# Mutating a nanobody against a Vibrio ishigakensis antitoxin domain protein

The target is the antitoxin Xre/MbcA/ParS-like toxin-binding domain-containing protein from Vibrio ishigakensis.

Target sequence: MQSQLDKSIQILSTWGANASQVEAILTSEFIQSELETRTKHIIAIQECLELLFSEQKRRVEFMAKKNKSALFPTKKPLEIISSGSLHDLEEVHAKVRSMVCI

Starting nanobody, numbered sequentially along the chain: QVQLQESGGGLVQPGGSLRLSCAASGFPFSVSNMGWFRQAPGKEREFVAASFPSDGSTNYADSVKGRFTISTDNAKNTVYLQMNSLNSGDTAVYYCAARSVLSRRRNFAENIQYWGQGTQVTVSS

Here is the predicted structure of the unmutated complex.
């Protein structure tokens, strides 16, 4: 549980999230069950990226920099999840997972 | 493996300056609250300074305000303490400390995850 939270913070930081973005996504004000759900999504997104891209640089570019996918036409994935909305996090996870199934 | 390694301590005359450094590894430095504590012989460890990256704020113990400046360099994973106008009351072992950005900001002394080994600062004429 604490190790899943630590792992999620490290993943977000690797994607280029700053401290305010990490705080918005994983605020200490969420109850434990919601934190567990959010950490599962973050870890699952990274697992999907590992299947899609062999280099971490490409995973970071996908999440935080240019993204030419029709799935993310206006906002970068990291920007979307930084709203702190569980819905946005789930939507990014679903979109990234859909790329693995192709 | 988490490591916090302080450096820059030493002997200095009253009124002098030192800059302490703390090199960090093994945790996501840019999203951690970083700070400094000190402990004089026979006294309890006391808070000196903290940096809070979520809003860019800093906090200082009253005894060091205006004389000490905390800063960070995310590219080097390093936190600094610039200490000016030193006096004998500043003699202590100085410790680097880290906690998660998700901890409460006002209670920096609570929930410290990692401590450094300490570096000795001695102010004497």
């Amino acid at each position: 549980m604490q190790s899943q939270l630590d792992k999620s913070i490290q993943i977000l930081s690797t994607w280029g999230a700053n401290a305010s973005q990490v705080e918005a996504i994983l605020t200490s004000e969420f109850i434990q069950s919601e934190l567990e759900t959010r950490t599962k999504h973050i870890i699952a997104i990274q697992e999907c990226l590992e299947l899609l891209f062999s280099e971490q640089k490409r995973r970071v570019e996908f999440m935080a920099k240019k993204n030419k996918s029709a799935l993310f036409p206006t906002k970068k994935p990291l920007e979307i999840i930084s709203s702190g909305s569980l819905h946005d996090l789930e939507e990014v996870h679903a979109k990234v997972r859909s790329m693995v199934c192709i | 493996q988490v490591q916090l390694q302080e450096s820059g301590g030493g002997l200095v005359q009253p009124g002098g300056s030192l800059r302490l450094s703390c090199a960090a590894s093994g945790f996501p430095f840019s999203v951690s609250n970083m700070g400094w504590f000190r402990q004089a012989p026979g006294k309890e460890r006391e808070f000196v300074a903290a940096s809070f990256p979520s809003d860019g704020s800093t906090n200082y113990a009253d005894s060091v305000k205006g004389r000490f400046t905390i800063s960070t360099d995310n590219a080097k994973n390093t936190v600094y303490l610039q200490m000016n106008s030193l006096n004998s009351g500043d003699t202590a072992v100085y410790y680097c400390a880290a906690r998660s950005v998700l901890s409460r900001r006002r209670n920096f002394a609570e929930n410290i995850q990692y401590w450094g080994q300490g570096t000795q600062v001695t102010v004497s004429s």

All structures and outcomes here are computed predictions, and none has been tested by experiment.

## P28L, S54N and V101M

What happens when the starting binder takes P28L in CDR1, S54N in CDR2 and V101M in CDR3?

Result: The variant ranks far worse, so the starting design remains the parent, the design on which mutations are made. In the parent, P28 grazes target I9, Q10 and S13, S54 packs against target A19 and E23, and V101 rests on target V22. The variant has no reliable pose, and any of the three larger side chains could be responsible.

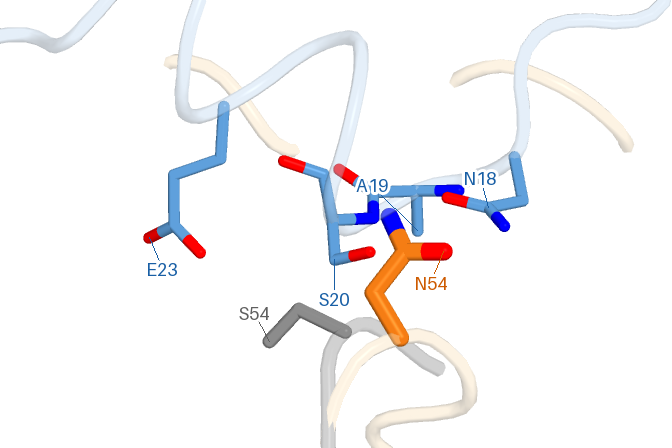
S54N near target N18, A19, S20 and E23, with the variant laid onto the parent's pose, the old side chain gray, the new one orange and target residues blue. Throughout, dashed lines are the polar contacts of just the one model drawn; only those that persist from model to model count as bonds in the text.

## P28Q

How does the binder fare with P28Q alone?

Result: P28Q is predicted to destabilize the complex greatly and is dropped. The proline only brushes target I9, Q10 and S13, yet with glutamine the binder cannot be placed with confidence. Such light contacts explain little; the proline ring may matter because it restricts the shape of CDR1.

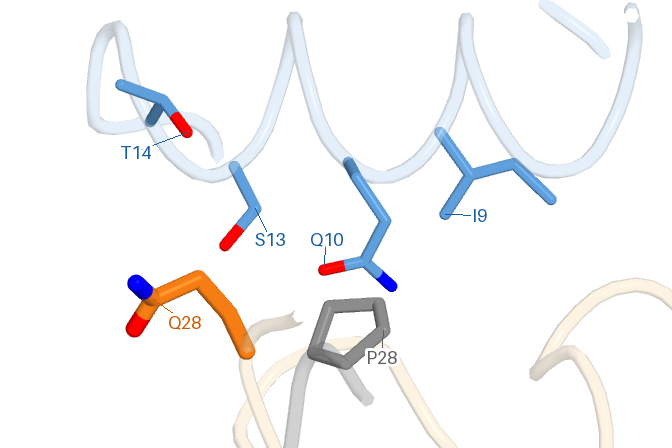
P28Q beside target I9, Q10, S13 and T14.

## V31A, S54A and S100D

What comes of combining V31A in CDR1, S54A in CDR2 and S100D in CDR3?

Result: This combination ranks much worse, and the parent stays. Binder V31 packs against target N18, A19 and V22, S54 meets target A19 and E23, and S100 skims target I9. The mutations trim a hydrophobic side chain, remove a hydroxyl and add a charge. No dependable pose remains, and their effects cannot be separated.

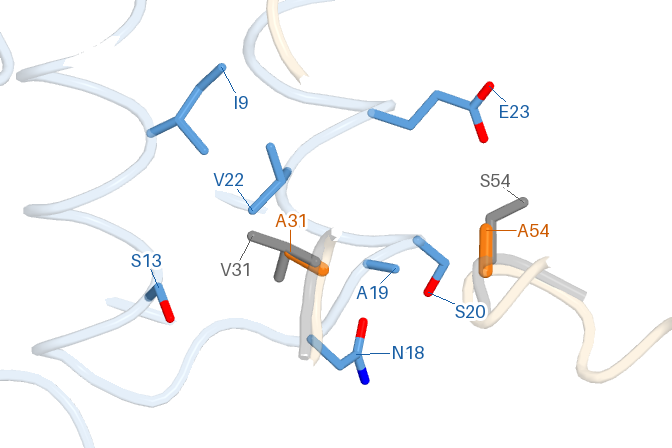
S54A and V31A, overlaid on the parent's pose, near target N18, A19, V22 and E23.

## P28L

What does P28L do by itself?

Result: It ranks far worse than the parent and is discarded. Proline's faint contacts with target I9, Q10 and S13 give way to an uncertain pose. Both polar glutamine and hydrophobic leucine fare poorly here, which suggests that proline's shape counts for more than polarity.

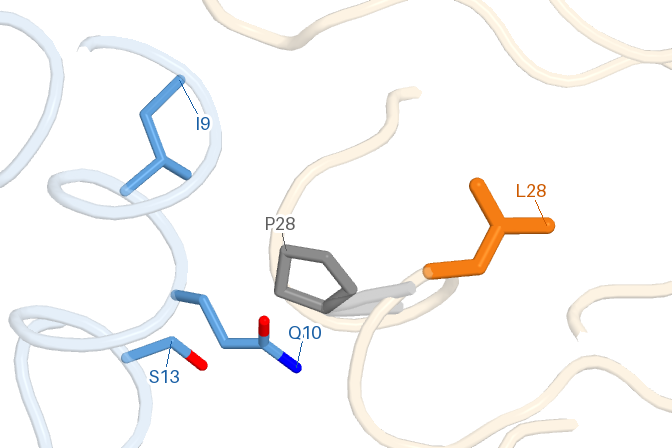
P28L, laid onto the parent's pose, with target I9, Q10 and S13.

## S30L

Does S30L in CDR1 change the ranking?

Result: The variant ranks worse, leaving the parent in place. Binder S30 lies at the fringe of target S13 and A19, and with leucine no trustworthy pose emerges. A bulky hydrophobic group may be a poor fit at this edge.

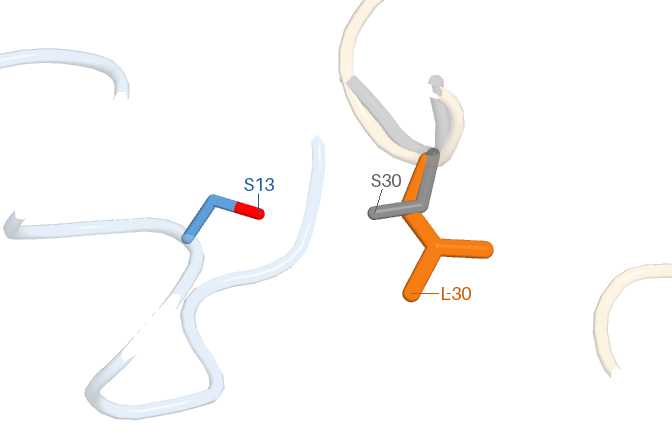
S30L next to target S13.

## V31L, P53A and S54G

How do V31L in CDR1 and P53A and S54G in CDR2 act together?

Result: They are predicted to destabilize the complex strongly, and none is kept. All three original residues lean on target A19, with V31 also reaching target N18 and V22, and S54 target E23. The variant's placement is unresolved. Losing proline and gaining glycine could loosen CDR2, though the larger leucine may also contribute.

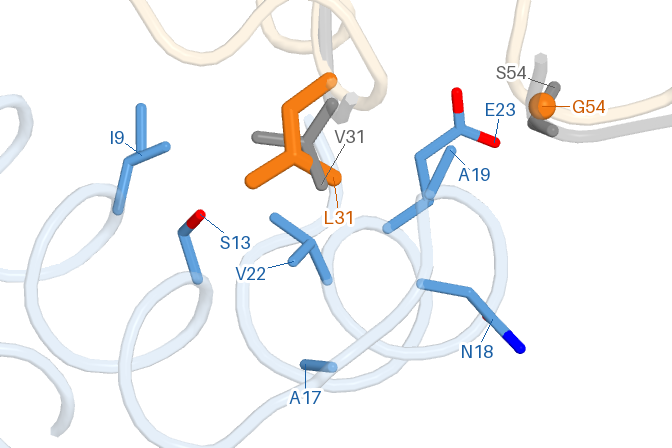
V31L and S54G near target N18, A19, V22 and E23.

## S30T

What about S30T in CDR1?

Result: The ranking is essentially unchanged, and the parent keeps its serine. Threonine makes the same glancing contacts with target S13 and A19. It stays small and retains a hydroxyl, which may be why it is tolerated better than leucine.

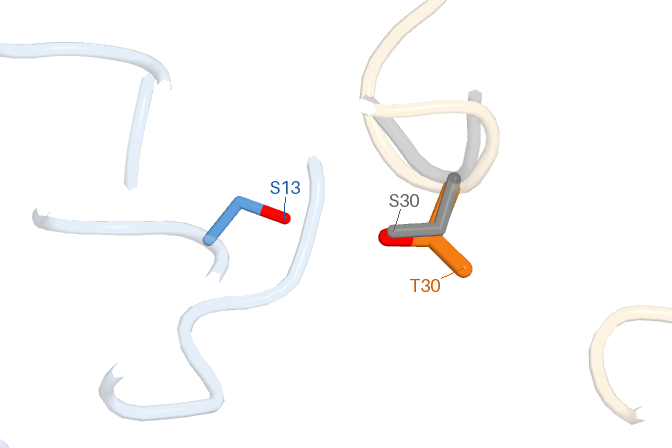
S30T alongside target S13.

## L102P

What follows from L102P in CDR3?

Result: L102P is predicted to stabilize the complex greatly, and this variant becomes the parent. Leucine packs against target L5, I9, V22, E23 and L26, and its backbone hydrogen bonds to target S28. Proline covers only V22 and E23 of that patch, but its backbone bonds to target T27 and to the backbone of target S28.

The pose also shifts. Binder P28 settles against target I9 and Q10, S100 gains a hydrogen bond to target Q2, and V31 leaves target N18. The ring plausibly holds CDR3 in a shape that matches the target loop, outweighing the lost hydrophobic contact.

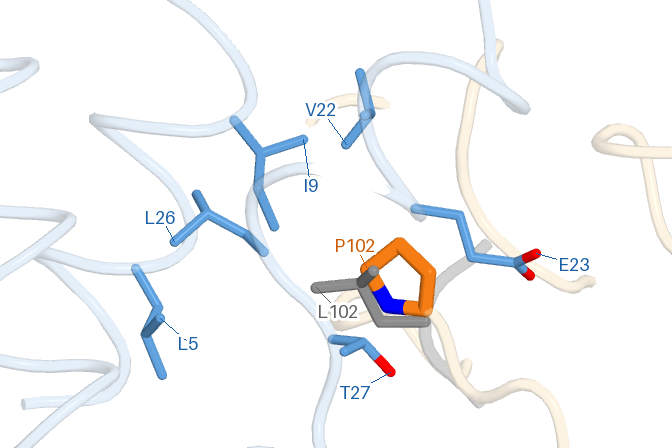
L102P among target L5, I9, V22, E23, L26 and T27.

## G26L, F27E and S103T

How does this parent respond to G26L and F27E in CDR1 with S103T in CDR3?

Result: The variant ranks far worse and is set aside. Binder G26 and F27 hardly reach target D6, while S103 hydrogen bonds to target E29. No convincing pose survives the mutations. Replacing a flexible glycine and an aromatic residue might disturb the fold of CDR1, but no mutation is isolated.

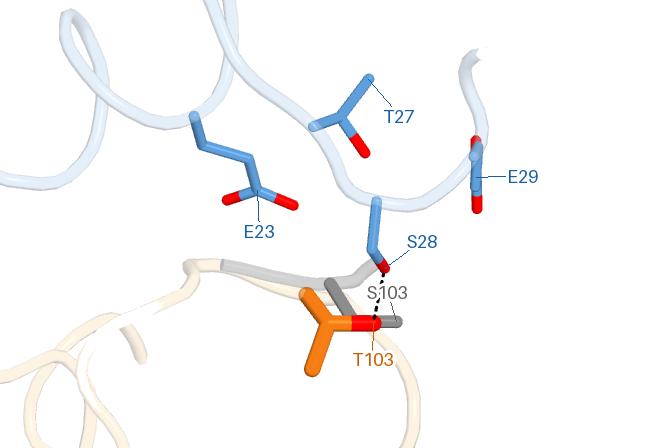
S103T with target E23, T27, S28 and E29.

## S54T, S103Y and N111R

What is the effect of S54T in CDR2 with S103Y and N111R in CDR3?

Result: The variant ranks better, and all three mutations pass into the new parent. Binder S54 packs against target A19 and S20 and hydrogen bonds to target E23; T54 keeps the A19 contact and bonds to S20 through its own backbone. Y103 trades serine's hydrogen bond to target E29 for packing against it. Where N111 only grazes target S28, the longer R111 lies against that residue and hydrogen bonds to its side chain and backbone.

Elsewhere, binder P102 adds packing with target L26 and a backbone hydrogen bond to target S28. Binder V31 loses target V22, and R105 loses its salt bridge with target E29. Arginine's reach and hydrogen bond donors seem well suited to this loop, but the gain belongs to the three mutations together.

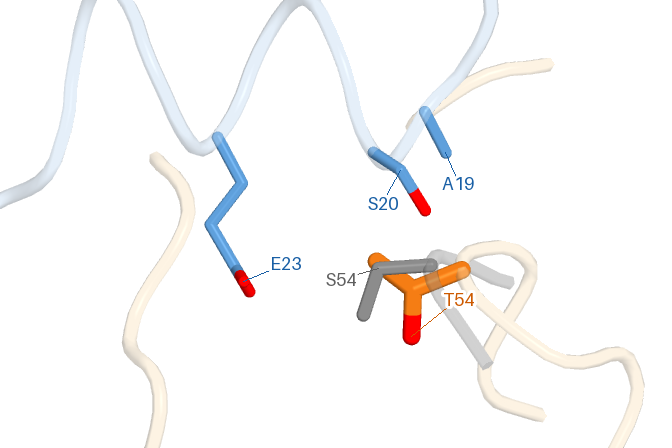
S54T beside target A19, S20 and E23.

## Y114K

Where does Y114K in CDR3 leave the design?

Result: It ranks much worse, so tyrosine stays. Binder Y114 both packs against target D6 and hydrogen bonds to it. Lysine could in principle pair with that aspartate, but it makes no lasting target contact, and the binder adopts a different pose. Opposite charge apparently cannot replace the ring and its hydroxyl.

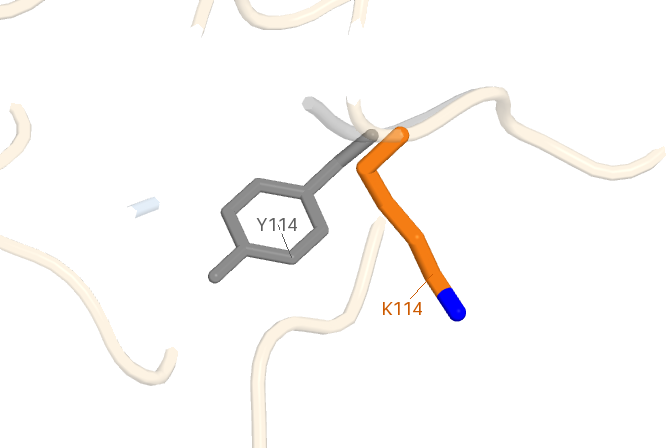
Y114K, with the parent laid onto the new pose and no target residue close enough to draw.

## R104S

How does R104S in CDR3 compare with the parent?

Result: The mutation is predicted to destabilize the complex markedly and is not kept. Binder R104 stretches across target E23, T27 and E29, and its backbone hydrogen bonds to E29. Serine holds none of these contacts. Binder V31 picks up target N18 and Y103 target S28, but P28 loses target D6, and S100 loses its bonds to target Q2 and D6. A long, positive side chain probably suits the space between the two glutamates.

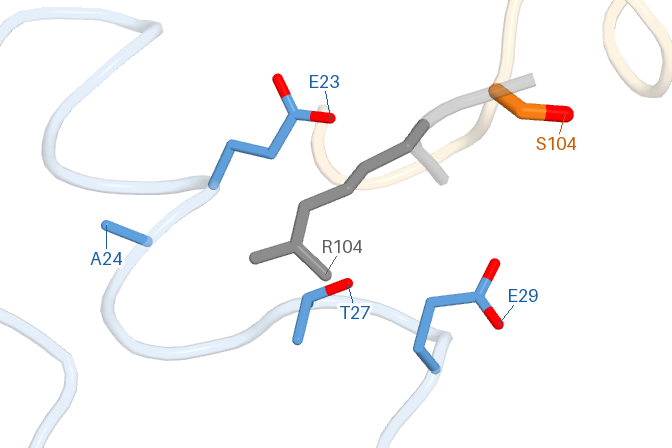
R104S near target E23, A24, T27 and E29.

## R111G

What does R111G do in CDR3?

Result: This variant ranks far worse, and the parent stands. Glycine loses the arginine's packing and hydrogen bonds with target S28, and binder P102 comes away from target L26. New contacts from V31 to target V22 and from Y103 to target S28 do not compensate. The arginine side chain appears important, although glycine may also make the loop too flexible.

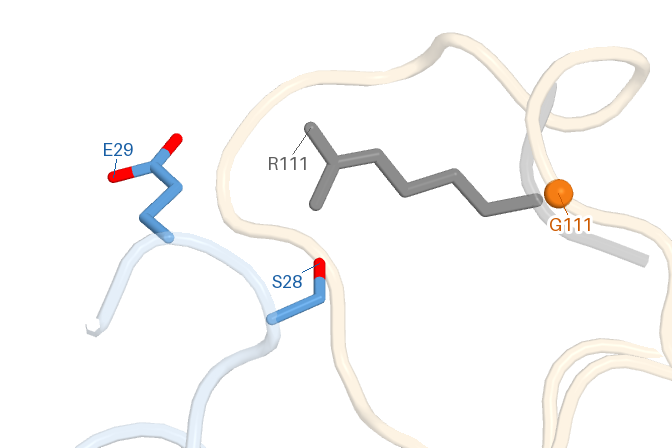
R111G beside target S28 and E29.

## S100G, R104G and R111I

What if CDR3 takes S100G, R104G and R111I at once?

Result: The trio is predicted to destabilize the complex severely and is dropped. In the parent, S100 hydrogen bonds to target Q2 and D6, R104 spans target E23, T27 and E29, and R111 holds target S28. The variant sits differently: I111 packs against target E47 and L51, G100 brushes target L51, V100 and I102, and G104 has no consistent partner. Removing several polar anchors together probably costs the binder its original site.

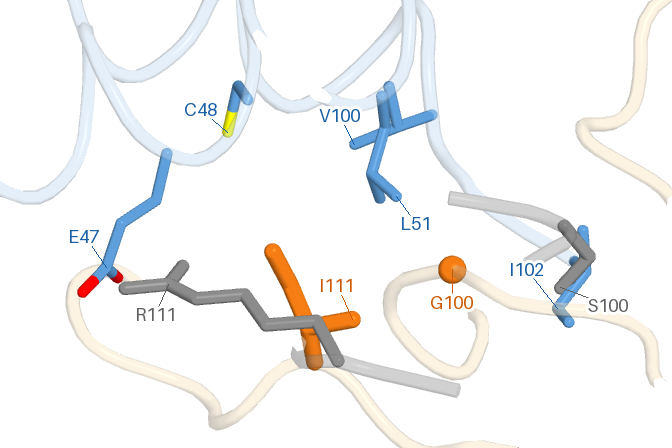
R111I and S100G near target E47, C48, L51, V100 and I102, with the parent laid onto the new pose.

## S30G, V31N and Y114M

How do S30G and V31N in CDR1 fare alongside Y114M in CDR3?

Result: Together they rank far worse, and the parent is retained. Binder S30 lightly touches target S13, V31 rests on target A19, and Y114 packs and hydrogen bonds with target D6. The variant cannot be placed reliably. Methionine lacks tyrosine's hydroxyl and asparagine makes a hydrophobic contact polar, but the share of each mutation is unknown.

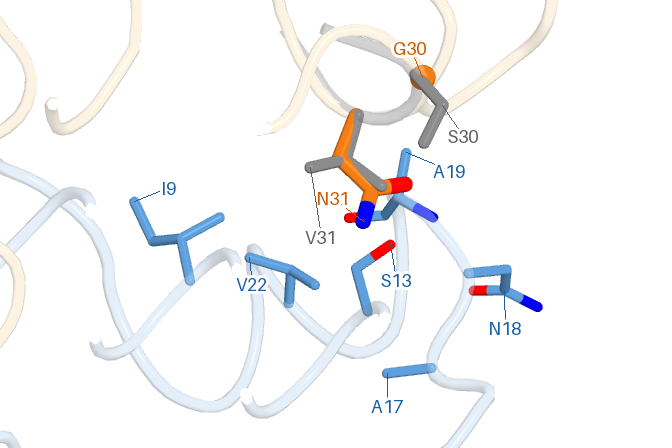
V31N and S30G, overlaid on the parent's pose, near target S13, N18, A19 and V22.

## V31S

What happens with V31S alone in CDR1?

Result: V31S ranks much worse and is not adopted. Valine packs against target A19, whereas serine leaves the pose in doubt. A small polar group is probably a poor partner for alanine's methyl, and valine may also help shape CDR1.

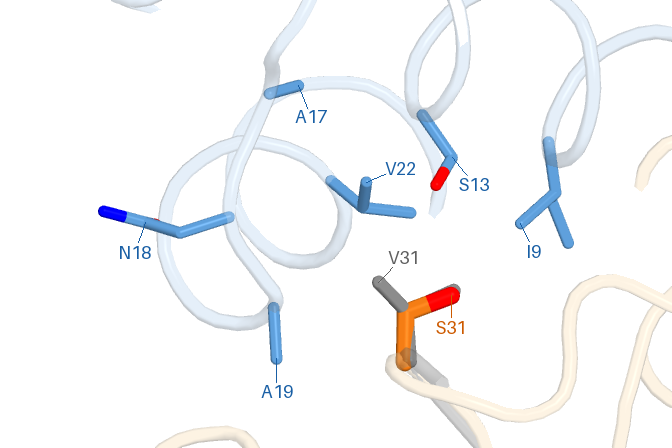
V31S, laid onto the parent's pose, with target A17, N18, A19 and V22.

## What does this target want from a binder?

The best design carries S54T, L102P, S103Y and N111R. It ranks far better than the start, and its predicted interface is moderately confident.

Final sequence: QVQLQESGGGLVQPGGSLRLSCAASGFPFSVSNMGWFRQAPGKEREFVAASFPTDGSTNYADSVKGRFTISTDNAKNTVYLQMNSLNSGDTAVYYCAARSVPYRRRNFAERIQYWGQGTQVTVSS

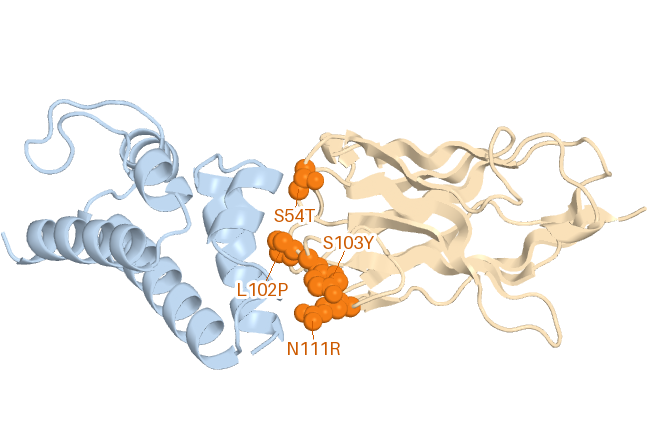
The whole final complex, with the target pale blue, the binder pale orange and side chains that differ from the start as orange spheres.

The predictions favor a CDR3 fitted to the target's L26 to E29 loop and the helix before it. Proline at binder position 102, the only single mutation to bring a gain, packs against target V22, E23 and L26 while its backbone bonds to target T27 and S28. Long arginines are favored at 104, across target E23, T27 and E29, and at 111, against target S28. Binder Y114 supplies a ring and a hydroxyl for target D6, while S100 bonds to target Q2 and D6 and V101 packs against target L5 and S28.

In CDR1, the predictions prefer proline at 28, against target D6, I9 and Q10, and hydrophobic valine at 31, which joins P53 and T54 around target A19. Position 30 accepts serine or threonine. T54 and Y103 fit the modelled interface, but their separate value is untested.

The changes to avoid, by these predictions, are leucine or glutamine at binder position 28, leucine at 30, serine at 31, lysine at 114, and cutting back the arginine at 104 or 111.